# Nanobody designs against a Bacillaceae RNA polymerase sigma subunit

The target is RNA polymerase subunit sigma from Bacillaceae, possibly a single domain of it.

Target sequence: MDKIEWKEWLERMVAGDQKAFQHIYELTSKDVFRTVSFLIEDQHDVDDIVNGVYIRMWKSIAKYDPQRPFSFWLHSLVVHEIQDWRRKLWRRFRILEKNKEFWQDQFYKTDEEVLHKETRSELLELVKTLSYKHREVIIMRYFHEYSLEEIGLLVGIPIGTVKSRLHTAHRQLRKEMGKLPVEEGEKINGF

Starting nanobody, numbered sequentially along the chain: QVQLQESGGGLVQAGGSLRLSCAASGTDHRFDIMGWYRQAPGKERELVAGIDIGGEKLYADSVKSRFTISRDNAKNTVYLQMNSLKPEDTAVYYCAALTVKDDDSFYWGQGTQVTVSS

Here is the predicted structure of the unmutated complex.
């Protein structure tokens, strides 16, 4: 129980100590990477999003409320970073509707990244069939075990919206599970 | 080099249906958003529909409820099911794809003609 040591590292990070930042990164990065990986479909975007989360953490740590668990605050940064990333994508995609100049500019640069996910985690594959807004609440509810009220605060939506998104997500997941051959007592818990 | 190849265009009677496809080649990576623009003679190119890699969709108001966009991420392919086609839908339809990898690259197909006769 090193709550004193944990609190000391956070205070040092607020004061701008780069060693404290590195230490917090080492303690939290596995969870942040996993959370982003569950939320994001294309795994080669995960690294950029995670980097953005930690830049946001560094820039905004002074705003952290110590009466709230640090993991909750960090997960709110994950959600906010992904929401901004998605808004940026859609804004860029629609900018050509207003600007003809983009339809004449073509970029022929190529890169490769093969990203194939094994189907070992059937539950994870089912969750990825959800739209982002439904997947978000499912992950926060069942992977991080947040209450409906906590999810509302974390995502920035009313609790009634959290309830309706979870209800829709459960219905969709139940429908998709009916299509899977689940014969080996694989645990489909909580859905 | 990345190439987007449309297919499925053609001539169809008003009220009919067409399904457009666009397959990406020359790359192994997936696109964050794929979609369709169209350009009618004498008009500016306009957004028709888009779909992100997570399945969130956007439609122009003029095609909402008649057109359905979908994608197959494994095949790096986007589809546009066009139902209840009207003469006003006559245009060249361009596949568009966006990725944030490598400085927000945006790609266009060569276009496929859709002609709806009355």
């Amino acid at each position: 129980m090193d709550k004193i040591e944990w609190k000391e590292w956070l205070e040092r990070m607020v004061a701008g100590d780069q060693k404290a930042f590195q230490h917090i990164y080492e303690l939290t990065s596995k969870d942040v990477f996993r959370t982003v990986s569950f939320l994001i479909e294309d795994q080669h975007d995960v690294d950029d999003i995670v980097n953005g989360v930690y830049i946001r953490m560094w820039k905004s740590i002074a705003k952290y409320d110590p009466q709230r668990p640090f993991s909750f605050w960090l997960h709110s940064l994950v959600v906010h970073e992904i929401q901004d990333w998605r808004r940026k994508l859609w804004r860029r995609f629609r900018i050509l509707e207003k600007n003809k100049e983009f339809w004449q500019d073509q970029f022929y640069k190529t890169d490769e990244e093969v990203l194939h996910k094994e189907t070992r985690s059937e539950l994870l594959e089912l969750v990825k069939t959800l739209s982002y807004k439904h997947r978000e609440v499912i992950i926060m509810r069942y992977f991080h075990e947040y209450s409906l009220e906590e999810i509302g605060l974390l995502v920035g939506i009313p609790i009634g919206t959290v309830k309706s998104r979870l209800h829709t997500a459960h219905r969709q997941l139940r429908k998709e599970m009916g299509k899977l051959p689940v014969e080996e007592g694989e645990k489909i818990n909580g859905f | 080099q990345v190439q987007l190849q449309e297919s499925g265009g053609g001539l169809v009677q008003a009220g009919g249906s067409l399904r457009l496809s666009c397959a990406a080649s020359g790359t192994d990576h997936r696109f964050d958003i794929m979609g369709w623009y169209r350009q009618a003679p004498g008009k500016e190119r306009e957004l028709v529909a888009g779909i992100d890699i997570g399945g969130e969709k956007l439609y122009a108001d003029s095609v909402k409820s008649r057109f359905t966009i979908s994608r197959d991420n494994a095949k790096n392919t986007v589809y546009l099911q066009m139902n209840s086609l009207k003469p006003e839908d006559t245009a060249v339809y361009y596949c568009a794809a966006l990725t944030v990898k490598d400085d927000d690259s945006f790609y266009w197909g060569q276009g496929t003609q859709v002609t709806v006769s009355s």

Every structure and binding effect here is a computer prediction, and none has been measured.

## G to S at position 35 and L to D at position 98

Carrying these swaps, the binder is predicted to bind less well than the starting design, which remains the working design. Originally, G35 grazes the target's F93, while L98 in CDR3 rests against target L89, R92 and F93. The variant cannot be placed reliably, so its contacts are unknown. A charge on this largely hydrophobic patch is probably costly, though S35 may contribute.

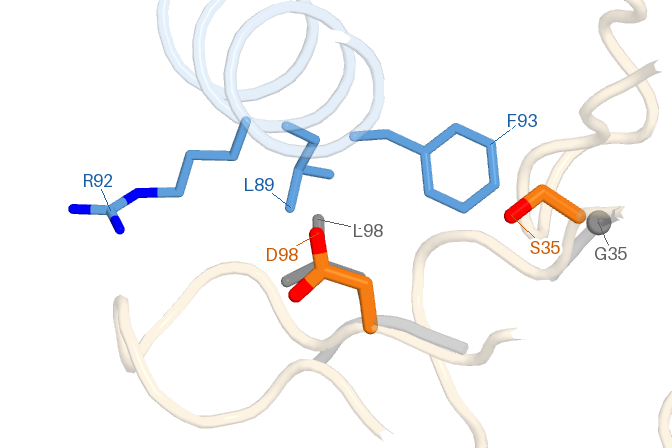
L to D at position 98 and G to S at position 35 are overlaid on the earlier pose beside target L89, R92 and F93, with old side chains gray, new ones orange and target residues blue. In every panel, a dashed line is a polar contact in that particular model; only those that persist from model to model count as bonds in the text.

## K to R at position 101 and Y to G at position 107

The R101, G107 form of the binder is predicted to grip the target more tightly and becomes the working design. R101 lies against the target's H44, as the lysine does. Y107 has no consistent partner, and G107 only brushes target W103. The binder repositions: its E56 and S105 meet target W90 and F107 respectively, while its A96 and F106 leave target F93. These contacts do not single out either swap.

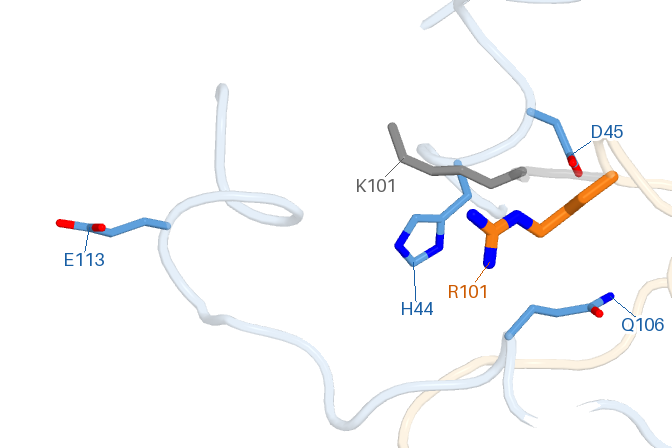
K to R at position 101 is shown with target H44, D45, Q106 and E113.

## D to E at position 32 and I to P at position 33

Relative to the working design, these CDR1 swaps make the predicted interaction weaker and are dropped. D32 touches the target's W85 and L89, uncomfortably near its acidic D42 and D45. E32 escapes those charges but keeps only L89. P33 retains the isoleucine's partners, target L89, W90 and F93. The binder settles differently, with F106 regaining target F93 while L98 loses it and V100 loses target L89. That loosened hydrophobic contact may explain the result.

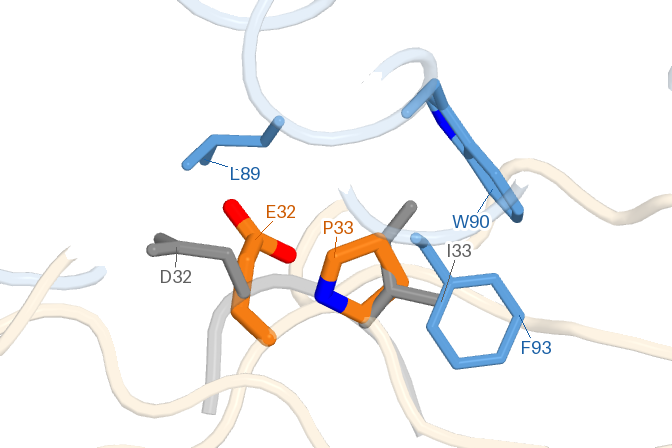
I to P at position 33 and D to E at position 32 appear with target L89, W90 and F93, the old binder overlaid on the new pose.

## D to N at position 32 and K to T at position 57

The computed effect of this pair on binding is positive, and both swaps enter the working design. N32 still touches the target's W85 and L89, and now hydrogen bonds to target D45. An amide of nearly the same shape as aspartate thus replaces repulsion with attraction. Position 57 in CDR2 only skims target W90 either way, making N32 the likelier contributor, though it is not tested alone.

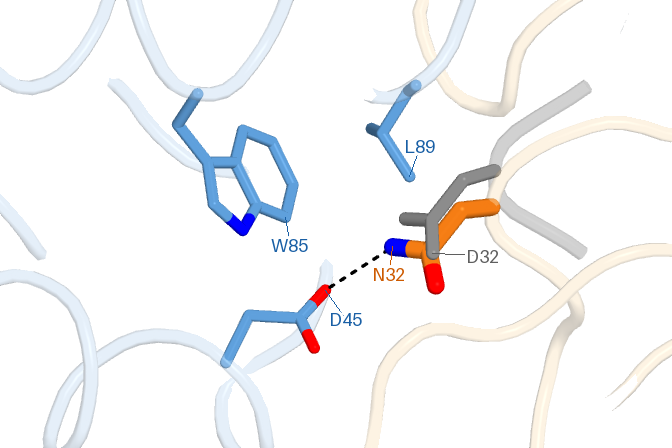
D to N at position 32 is shown with target D45, W85 and L89.

## T to A at position 27 and D to E at position 104

From what the model says, these swaps likely have little effect on binding, so the working design stands. Position 27 has no regular partner before or after. E104 still leans on the target's R92 but lacks the salt bridge made by D104. Elsewhere, binder D52 gains a hydrogen bond to target W90. Either the changes balance or the bridge is worth little.

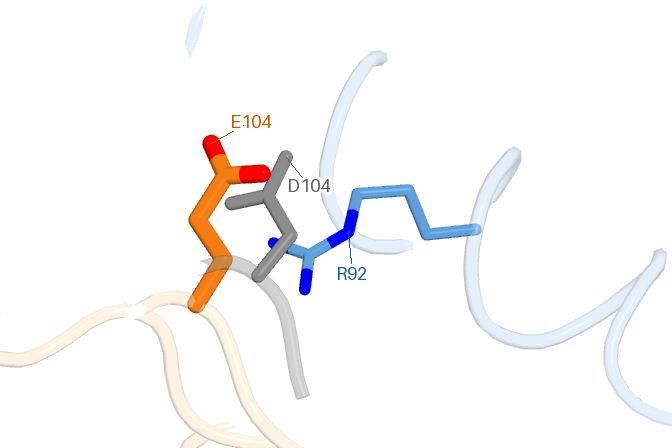
D to E at position 104 is shown with target R92.

## R to L at position 30 and D to G at position 104

Carrying L30 and G104, the binder is essentially unchanged in predicted binding, and neither is kept. R30 only skirts the target's E41 and D42, and L30 skirts D42. Glycine gives up the salt bridge and nearly all contact with target R92, while binder A96 returns to target F93. The bridge again looks dispensable, perhaps because water competes for exposed charges.

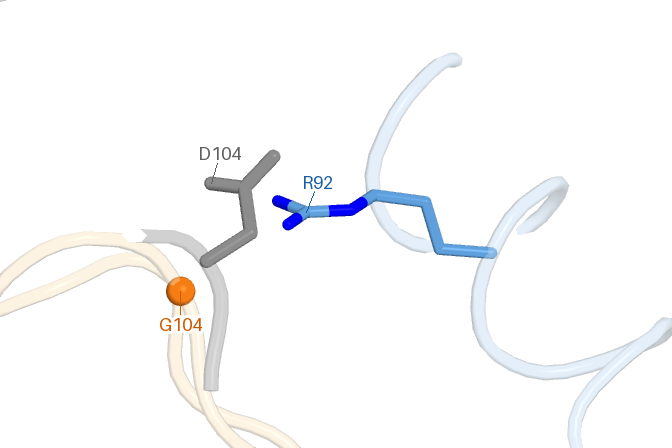
D to G at position 104 is shown with target R92.

## L to W at position 98 and G to L at position 107

The W98, L107 form is predicted to grip the target far less tightly and is discarded. In the working design, L98 nestles against the target's R92 and F93, and G107 grazes target W103. The variant yields no trustworthy arrangement. Both swaps add bulk, but position 107 accommodates tyrosine in the starting design, so crowding by W98 is the more plausible cause.

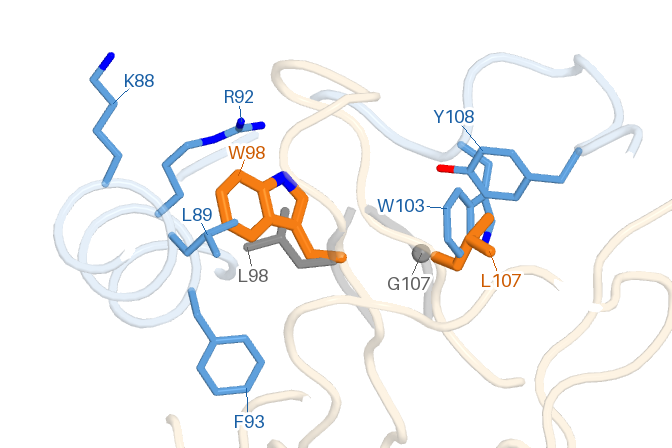
L to W at position 98 and G to L at position 107 are overlaid on the earlier pose with target K88, L89, R92, F93, W103 and Y108.

## V to T at position 100

Relative to the working design, this swap makes the predicted interaction stronger and is carried forward. V100 touches only the target's L89. T100 keeps that contact, reaches target W85 and hydrogen bonds to target D45, while binder T99 meets target F107. Threonine retains valine's branched shape but trades a methyl for a hydroxyl, which appears to suit this border between hydrophobic and acidic residues.

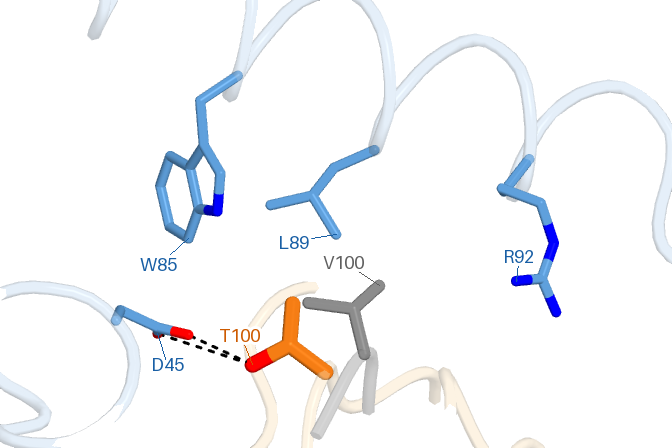
V to T at position 100 is shown with target D45, W85, L89 and R92.

## H to R at position 29 and N to D at position 32

The predicted effect of these swaps on binding is negative, and the working design is retained. H29 lies against the target's F107, whereas R29 hydrogen bonds to target H44. D32 loses the asparagine's hydrogen bond to target D45 and puts a negative charge beside it again. Binder L4 and L98 also lose target W103 and L89 respectively. Renewed repulsion fits the earlier gain with N32, although R29 may share the cost.

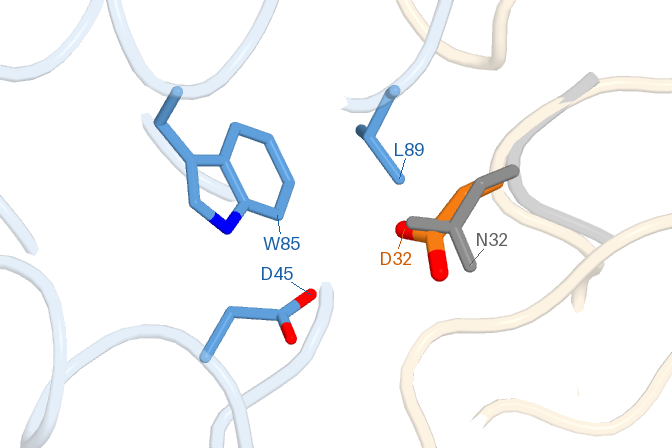
N to D at position 32 is shown with target D45, W85 and L89.

## D to N at position 28 and D to G at position 52

According to the model, this pair likely leaves binding about the same, and it is not adopted. Position 28 is peripheral, brushing the target's T110 before and E113 after. In CDR2, G52 forfeits the aspartate's salt bridge to target R86 and most of its contact with target W90. Binder T100 also leaves target L89. The contacts do not explain why these losses are tolerated.

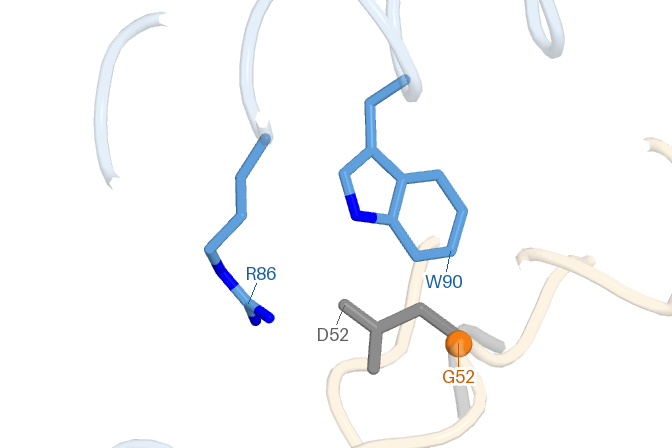
D to G at position 52 is shown with target R86 and W90.

## M to E at position 34 and L to E at position 58

Carrying both glutamates, the binder is improved in predicted binding and becomes the working design. Position 34 hardly reaches the target's F93 in either form. L58 rests on target W90 and R94, while E58 keeps W90 and forms a salt bridge with R94. Glutamate plausibly suits this spot by laying its carbon stem against the ring and its charge by the arginine. Binder L98 loses target R92, and the two swaps' contributions are not separated.

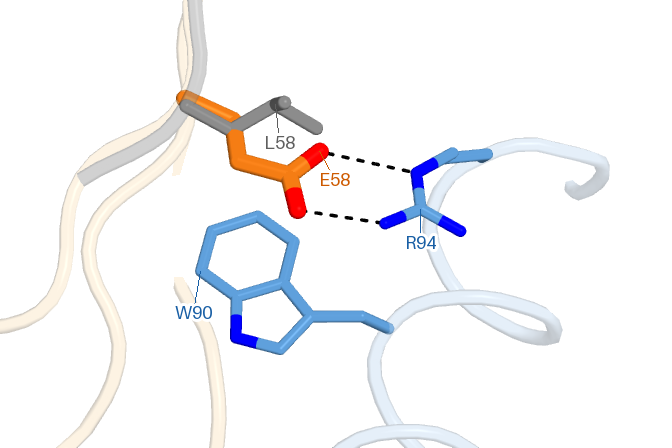
L to E at position 58 is shown with target W90 and R94.

## G to L at position 50 and T to I at position 99

The L50, I99 form is expected to grip the target much less tightly, so both swaps are dropped. G50 sits just within reach of the target's W90 and F93, and T99 has no dependable partner here. No credible complex emerges for the variant. Glycine may leave space that those rings need and leucine would fill, though an effect of I99 on CDR3 is also possible.

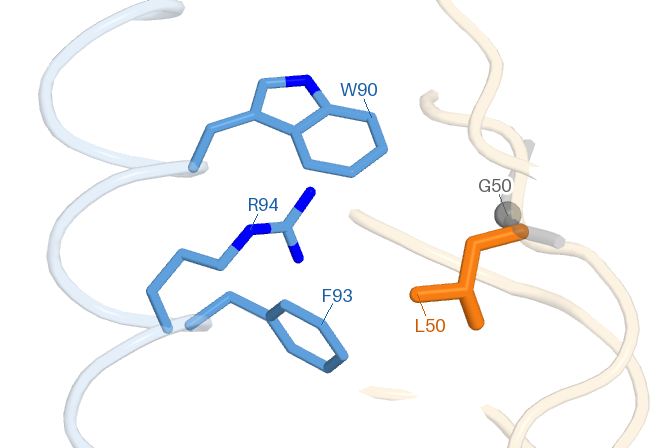
G to L at position 50 is shown with target W90, F93 and R94.

## G to Y at position 107

Relative to the working design, restoring this tyrosine makes the predicted interaction neither stronger nor weaker, and glycine stays. Neither residue holds a lasting contact, although the binder moves and its L98 regains the target's R92. This suggests that R101 supplied the earlier gain when positions 101 and 107 changed together.

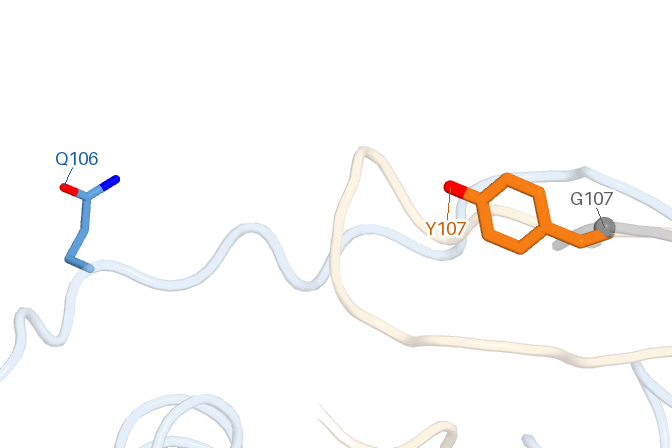
G to Y at position 107 is shown with target Q106.

## D to T at position 28 and H to F at position 29

The computed effect of these swaps on binding is neutral, and neither is kept. D28 and H29 have no stable partners in the current working design. T28 finds none either, while F29 settles against the target's T110. This added contact at the rim apparently contributes little.

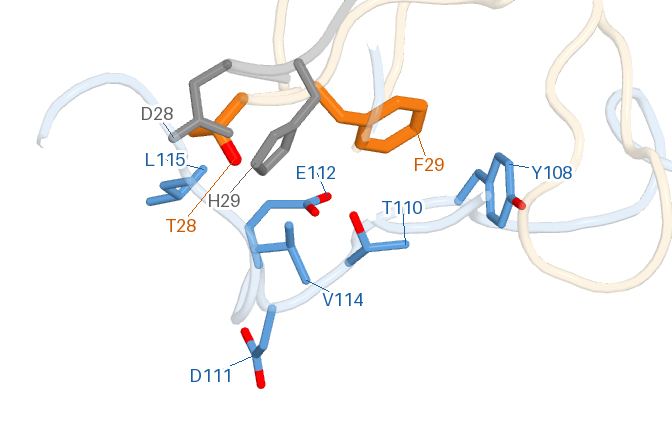
H to F at position 29 and D to T at position 28 appear with target Y108, T110, D111, E112, V114 and L115.

## E to I at position 58 and D to H at position 104

By the model's account, this pair likely has no appreciable effect on binding, and the working design stands. I58 touches the target's W90 and R94 without the glutamate's salt bridge, and H104 lets go of target R92 altogether. Meanwhile, binder E56 hydrogen bonds to W90 and binder L98 regains R92. These gains may compensate, but the result cautions against crediting the earlier improvement solely to the E58 bridge.

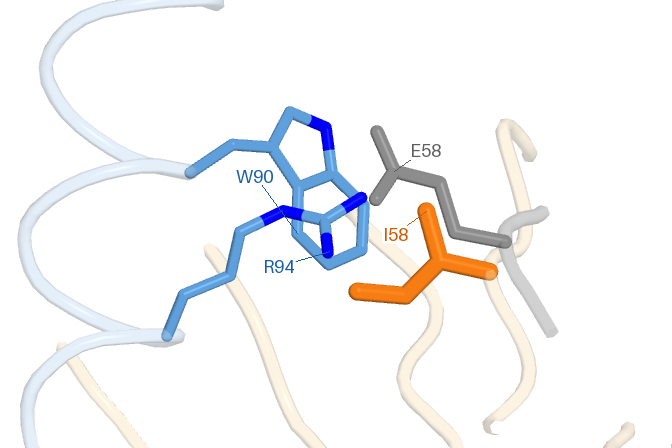
E to I at position 58 is shown with target W90 and R94.

## R to F at position 101

Carrying F101, the binder is severely impaired in predicted binding, so arginine stays. In the working design, R101 lies against the target's H44, hydrogen bonds to it and forms a salt bridge with target D42. Phenylalanine keeps only the nonpolar contact with H44, and binder T100 loses target L89. This lone swap suggests that the acidic patch needs a charged hydrogen bond donor, which a ring cannot replace.

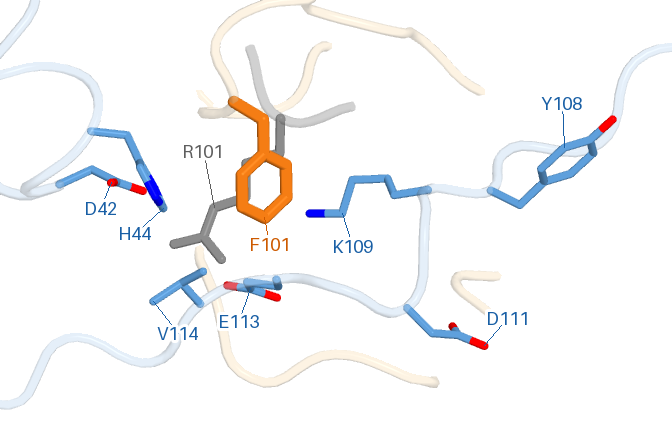
R to F at position 101 is shown with target D42, H44, Y108, K109, D111, E113 and V114.

## I to E at position 51 and D to R at position 104

The E51, R104 form is predicted to grip the target about as tightly and is not adopted. Position 51 only grazes the target's W90 either way. R104 abandons target R92 and lies along target F102, W103 and Q104, while binder L98 and T99 pick up R92 and W103 respectively. Even charge reversal seems tolerable here, probably because the side chain can find another surface.

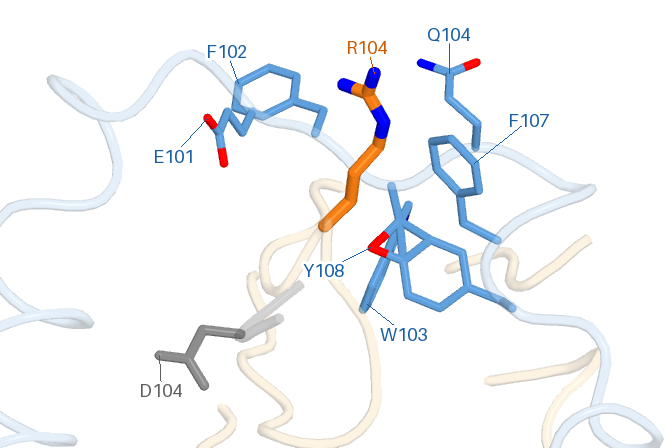
D to R at position 104 appears with target E101, F102, W103, Q104, F107 and Y108, the old binder overlaid on the new pose.

## The final design

The best design carries N32, E34, T57, E58, T100, R101 and G107. It is predicted to bind far better than the start, with a confidently modelled interface.

Final sequence: QVQLQESGGGLVQAGGSLRLSCAASGTDHRFNIEGWYRQAPGKERELVAGIDIGGETEYADSVKSRFTISRDNAKNTVYLQMNSLKPEDTAVYYCAALTTRDDDSFGWGQGTQVTVSS

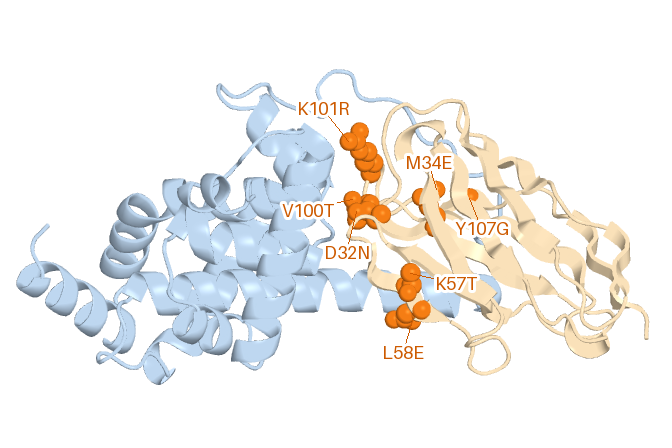
The final complex shows the target in pale blue, the binder in pale orange and side chains that differ from the start as orange spheres.

## What this target wants from a binder

The predictions favor hydrophobic cover for the target's helical face at L89, W90, F93 and L96. Binder I33, A96, L98 and F106 provide it, along with framework Y37, L47 and W108, and Y37 also hydrogen bonds to the target's backbone. Leucine at binder position 98 and glycine at 35 and 50 are the safer choices. Charge or extra bulk at 98, larger residues at 35 or 50, and proline at 33 all accompany predicted losses, though always in paired swaps.

At the target's D42, H44 and D45, the predictions favor hydrogen bond donors: asparagine at binder position 32, threonine at 100 and arginine at 101. Single swaps support the last two. They disfavor an acid at 32 and especially phenylalanine at 101.

The salt bridges from binder D52, E58 and D104 to target R86, R94 and R92 look more negotiable, since each can be lost with little predicted change. Position 58 appears to accept glutamate or isoleucine against target W90, and position 104 tolerates widely different side chains.